# Shaping a minibinder for a helical face of a copper-binding protein

How does a small protein cover a surface where hydrocarbon side chains lie right beside charged ones? It has to shield the former from water while leaving the latter solvated or paired. That is the problem posed by this site on a four-helix bundle copper-binding protein from Planctomycetota.

The target sequence is: MPHDSNAHDTNELLDCIKICAECSTLCARTAQHCLRLGGPHATAEHQAVLQDCKQACAAAVGFMARGSHYSNTYCRVCAEVCRECADDCDRIANGDPLMNQCAQTCRACAESCERMAGAGV

The starting binder, 70 residues long, is: DKVEELFDEYKYLKENKSDDVDKFKELMEYLSEDELLEVIKLIALDGSDIEIELKLIIIIIDFIKERQKQ

All structures here are modeled, so every effect on binding is a prediction rather than a measurement. Each candidate is made from, and compared with, the best design so far, called the parent sequence.

## The surface around target K18

What happens with I to N at position 61? On binder helix 4, I61 rests against target L14, I17 and K18. The candidate is a far poorer predicted binder, and the swap is dropped. No reliable bound arrangement emerges, probably because a polar amide loses its water on this hydrocarbon patch without finding hydrogen-bond partners.

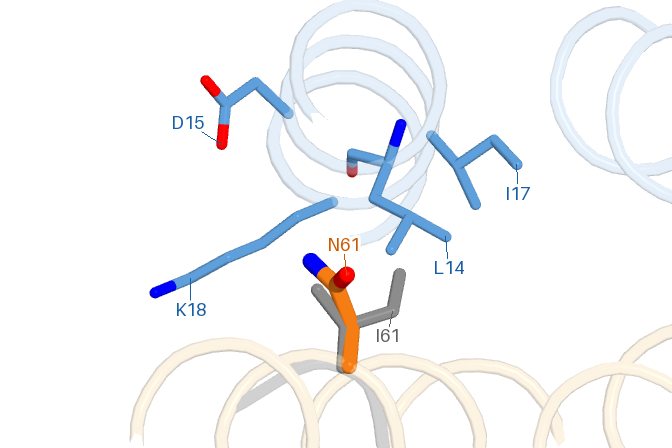
I to N at position 61, laid onto the parent's pose, with the old side chain gray, the new one orange and target L14, D15, I17 and K18 blue. Here and below, any dashes link polar atoms that lie close in one sampled model; the text counts only contacts that most of the models share.

What about I to Y at position 40 with D to E at position 62? Binder I40, on helix 3, grazes target L14 and A65, while D62, on helix 4, forms a salt bridge with target K18. The calculation strongly disfavors the pair and cannot place the binder with confidence. The ring may be too bulky, or the longer acid may misalign the bridge.

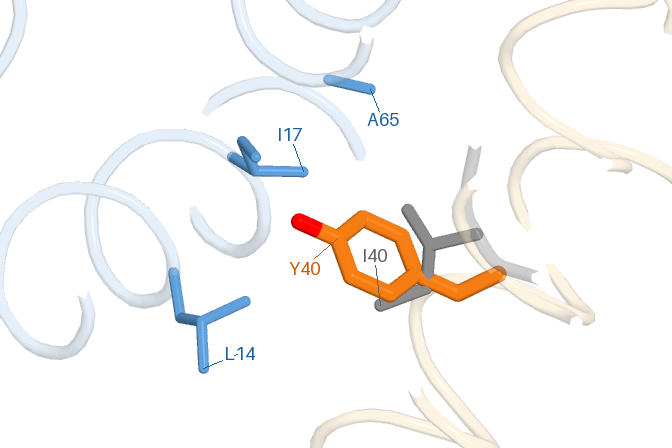
I to Y at position 40, with target L14, I17 and A65.

How do A to F at position 44 and I to K at position 58 fare? Binder A44, on helix 3, lightly touches target G62, A65 and R66, and I58, on helix 4, lies against target K18, A21 and E22. This candidate is far inferior by the score, with no dependable pose. Crowding by phenylalanine and a charge buried over target A21 are both plausible causes.

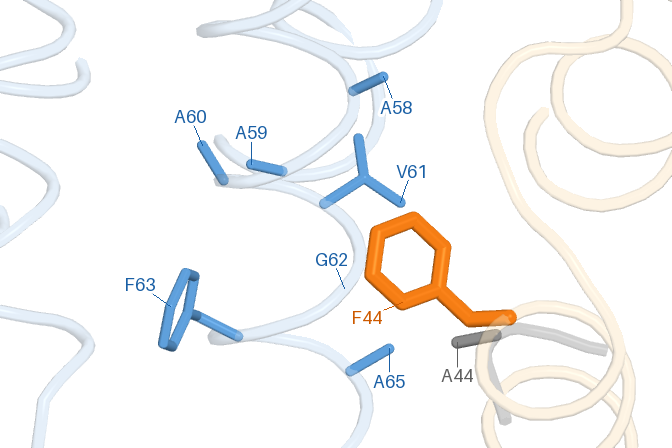
A to F at position 44, laid onto the parent's pose near target V61, G62 and A65.

## The contact helices and their surroundings

Does I to M at position 52 matter? This residue belongs to binder helix 4 but has no lasting contact with the target. The swap is expected to help greatly, and it enters the parent sequence. M52 makes no steady contact either, and binder E51 loses its packing against target T25. The contacts do not explain the gain, though altered packing within the binder might.

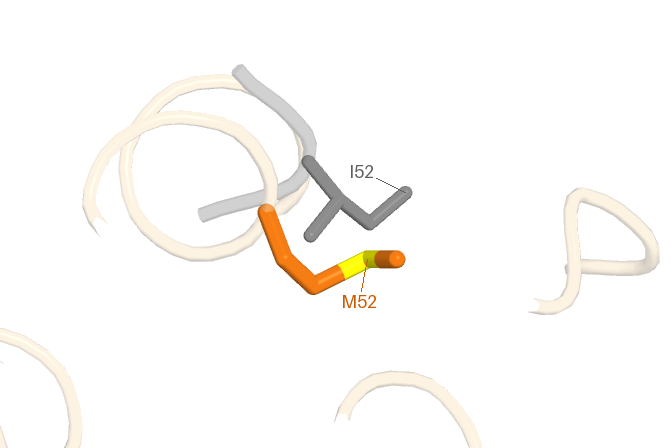
I to M at position 52, with no target residue close enough to draw.

What follows from L to F at position 37, together with I to R at positions 40 and 61? In the parent sequence, L37 meets target L14, I40 meets target A65, and I61 covers target L14, I17 and K18. The result is a much poorer predicted binder whose placement is uncertain. Putting charged arginines on nonpolar surface is a likely cost, although no swap is isolated here.

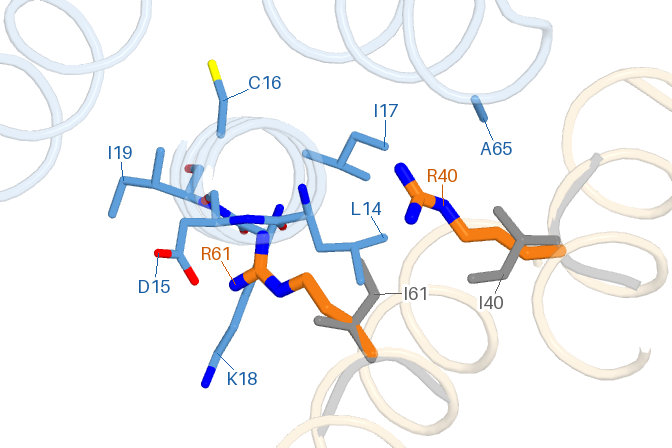
I to R at positions 61 and 40, laid onto the parent's pose near target L14, I17, K18 and A65.

What does N to T at position 16 do? Binder N16 sits on helix 1, without steady target contact. The candidate is about level by the score, so the parent sequence stays. T16 does not engage the target either, which probably explains the indifference.

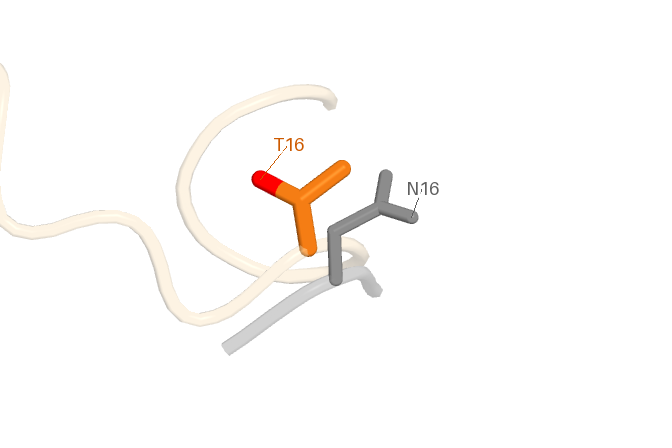
N to T at position 16, with no target residue within drawing range.

What comes of L to V at position 54 and Q to N at position 68? On binder helix 4, L54 nestles against target A21 and V61, and Q68 hydrogen-bonds to target N11. The pair is expected to hurt considerably and is set aside.

V54 now touches target A21 and A58, while N68 holds no steady contact. Binder E51 gains a salt bridge to target K54 and binder I57 picks up target V61, but binder I58 slips off target K18 and binder I64 off target L14. Each new side chain is one carbon shorter, and the lost reach seems to shift the helix in a way the new contacts cannot repay.

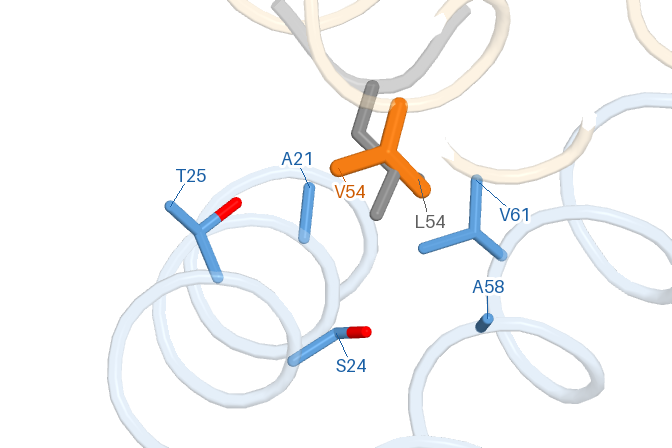
L to V at position 54, with target A21, S24, T25, A58 and V61.

And I to V at position 50? Binder I50, on helix 4, only brushes target A58. The calculation has no real preference, and the parent sequence is retained. V50 brushes the same alanine, suggesting that the missing carbon contributes little.

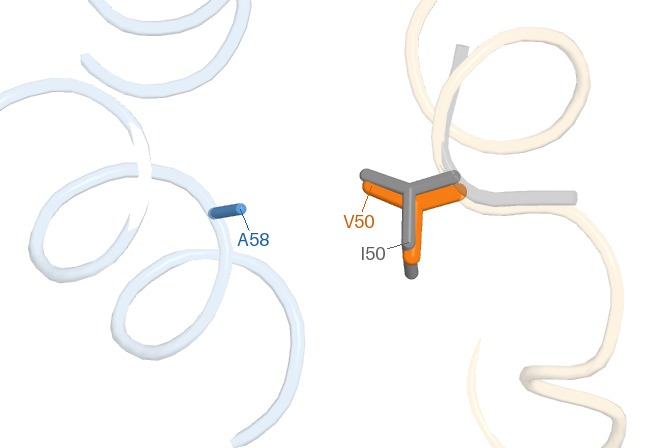
I to V at position 50, beside target A58.

## Helix 3 and the span from target T10 to R66

What if helix 3 takes I to V at position 40, K to M at position 41 and A to L at position 44? Binder I40 leans on target A65, K41 lies along target R66, and A44 skims target G62, A65 and R66. The combination is heavily disfavored by the calculation, and no convincing complex forms. Leucine may crowd the backbone at target G62, though either companion swap could share the blame.

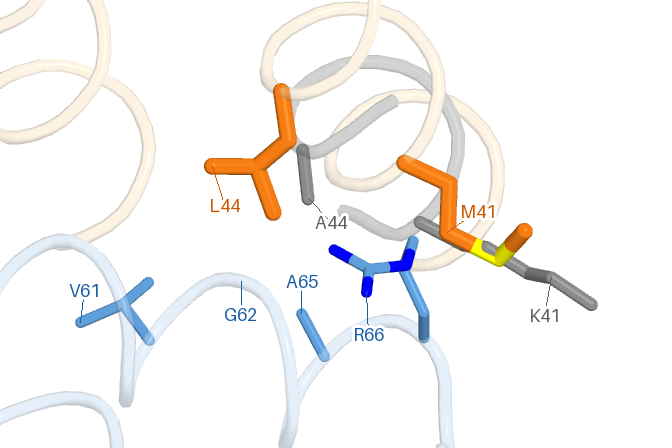
A to L at position 44 and K to M at position 41, with target V61, G62, A65 and R66.

How does the design respond to L to K at position 37 and L to Y at position 56? Binder L37, on helix 3, contacts target L14, whereas L56, on helix 4, has no regular target partner. This candidate is a better predicted binder, and both swaps join the parent sequence.

K37 reaches target T10 as well as L14, Y56 has no steady target contact, and binder I58 loses its packing on target K18. Lysine may lay its hydrocarbon stem on the target while keeping its charge in water, but the gain could also come indirectly from the tyrosine.

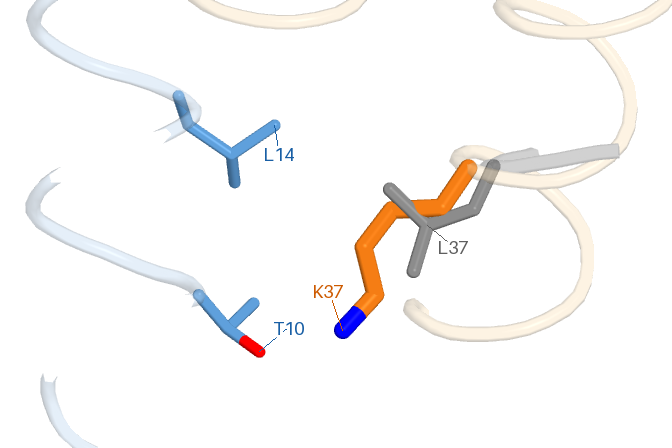
L to K at position 37, with target T10 and L14.

Where do E to T at position 33, A to D at position 44 and L to V at position 54 lead? Binder E33, on helix 3, just reaches target N11. A44 sits lightly by target G62, A65 and R66, and L54 presses on target A21 and V61. The candidate is greatly inferior by the score and has no trustworthy pose. A confined acid at 44 or reduced packing at 54 could be responsible.

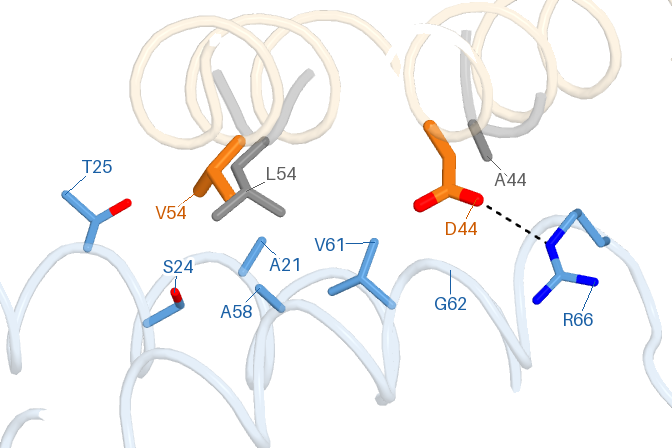
L to V at position 54 and A to D at position 44, with target A21, V61, G62 and R66.

What of K to F at position 37, A to D at position 44 and E to Y at position 53? Binder K37 lies on target T10 and L14. A44 has faint contact with target G62, A65 and R66, as does E53, on helix 4, with target V61 and G62. Together the swaps are expected to hurt badly.

F37 packs against target L14 and I17, and Y53 hydrogen-bonds to the backbone of target G62. D44 presses on target G62 and R66, forming a salt bridge with the latter, while binder I64 loses target L14. These mostly attractive contacts do not account for so large a drop. One possibility is that stripping water from the aspartate costs more than its bridge returns.

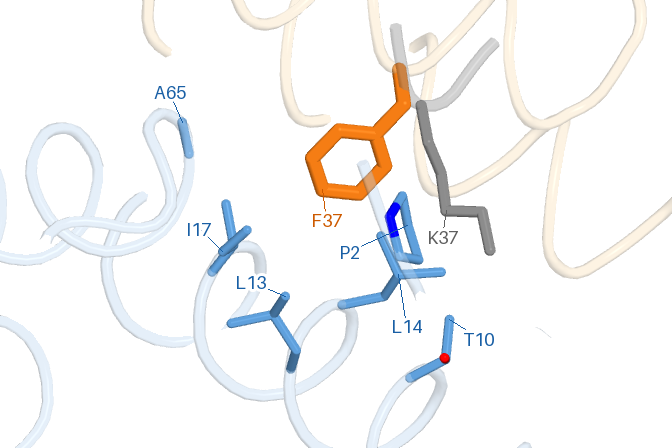
K to F at position 37, with target T10, L13, L14 and I17.

What is the effect of E to L at position 33, K to L at position 41 and I to E at position 61? Binder E33 grazes target N11, K41 flanks target R66, and I61 sits on target L14, I17 and K18. The calculation strongly disfavors this candidate and leaves its docking unresolved. Like asparagine and arginine, glutamate probably suits the patch under position 61 poorly, even with target K18 nearby, though the leucines may also contribute.

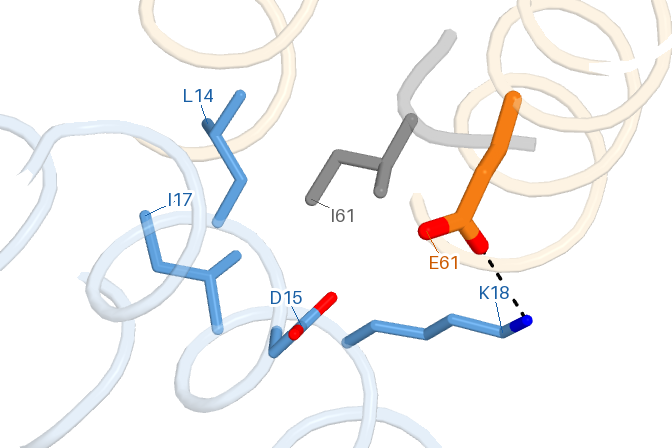
I to E at position 61, with target L14, D15, I17 and K18.

What does K to I at position 41 do alone? Binder K41 runs alongside target R66. The candidate is a poorer predicted binder, so lysine stays. I41 loses that packing and makes only glancing contact with target A65. A long, flexible side chain apparently reaches the arginine where a short, branched one cannot, and this seems to outweigh any repulsion between the positive charges.

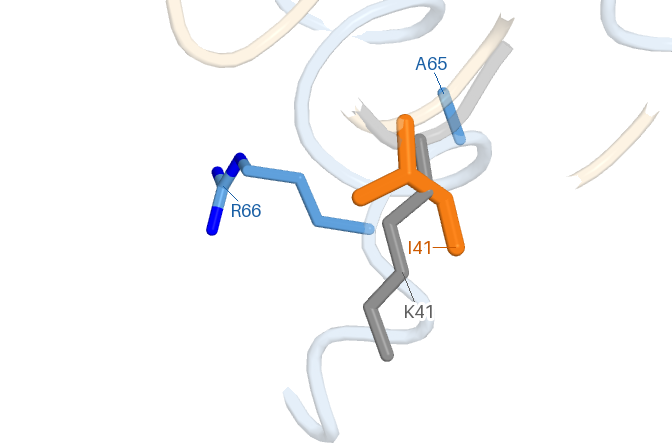
K to I at position 41, with target A65 and R66.

## The patch around target A58 and V61

How do I to E at position 40, L to Y at position 54 and K to A at position 65 turn out? Binder I40 contacts target A65, L54 rests on target A21 and V61, and K65, on helix 4, forms a salt bridge with target D15. The candidate is far inferior by the score, and no clear binding mode appears. An acid on nonpolar surface, an oversized ring and a deleted salt bridge could each play a part.

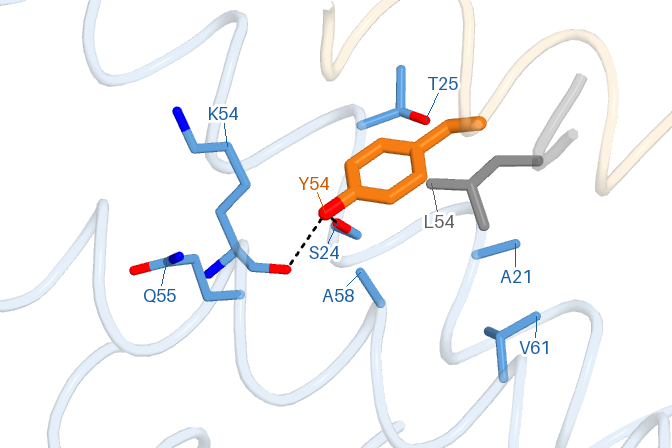
L to Y at position 54, with target A21, S24, T25, A58 and V61.

What results from E to D at position 15, I to V at position 50 and E to M at position 53? Binder E15, on helix 1, has no stable target contact, I50 skims target A58, and E53 skims target V61 and G62. This candidate is favored by the calculation and becomes the parent sequence.

Binder D15 still lacks a steady partner, V50 still skims target A58, and M53 lightly touches target A58 and V61. Since valine alone made little difference in an earlier parent, the other swaps are likelier contributors. Removing a charge beside nonpolar surface at position 53 is a reasonable but unconfirmed explanation.

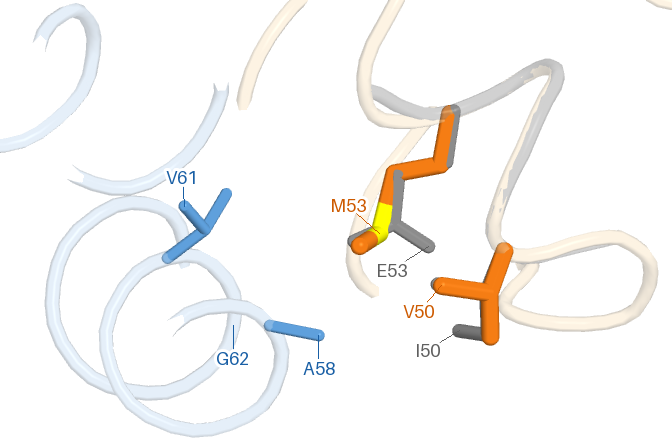
E to M at position 53 and I to V at position 50, with target A58, V61 and G62.

## The whole interface

That candidate is the best overall and a far better predicted binder than the start. It carries D15, K37, V50, M52, M53 and Y56.

Its sequence is: DKVEELFDEYKYLKDNKSDDVDKFKELMEYLSEDELKEVIKLIALDGSDVEMMLKYIIIIIDFIKERQKQ

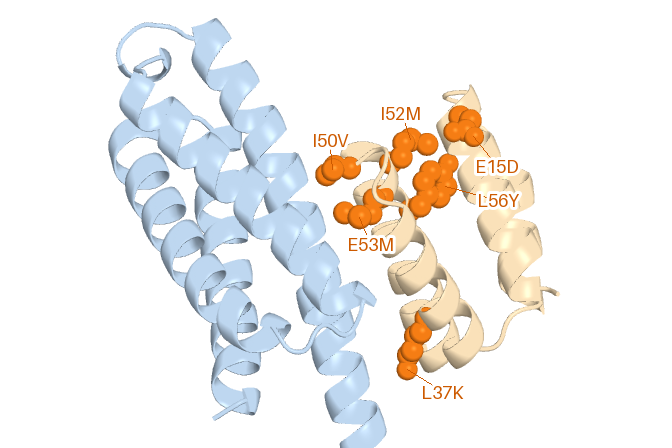
The final complex, with the target pale blue, the binder pale orange and side chains that differ from the start as orange spheres.

So what does this target want? The predictions favor a stripe of aliphatic side chains on binder helix 4. In the confidently modeled final interface, L54 meets target A21, A58 and V61, I58 meets target A21 and E22, I61 covers target L14, I17 and K18, and I64 meets target L14. Polar partners line that stripe: binder D62 pairs with target K18, K65 with target D15, and Q68 with target N11.

On binder helix 3, they favor nonpolar I40 against target A65, and long K41, small A44 and nonpolar L45 around target R66, with lysine accommodated at 37 beside target T10. Methionine at binder position 52 is strongly favored despite having no steady target contact.

The predictions argue most directly against a polar residue at binder position 61 and against isoleucine at 41. Combined swaps also warn, less conclusively, against bulk or acid at 44, charge at 40 or 58, and valine or tyrosine at 54. New contacts elsewhere, even salt bridges, are no assurance of a better predicted binder.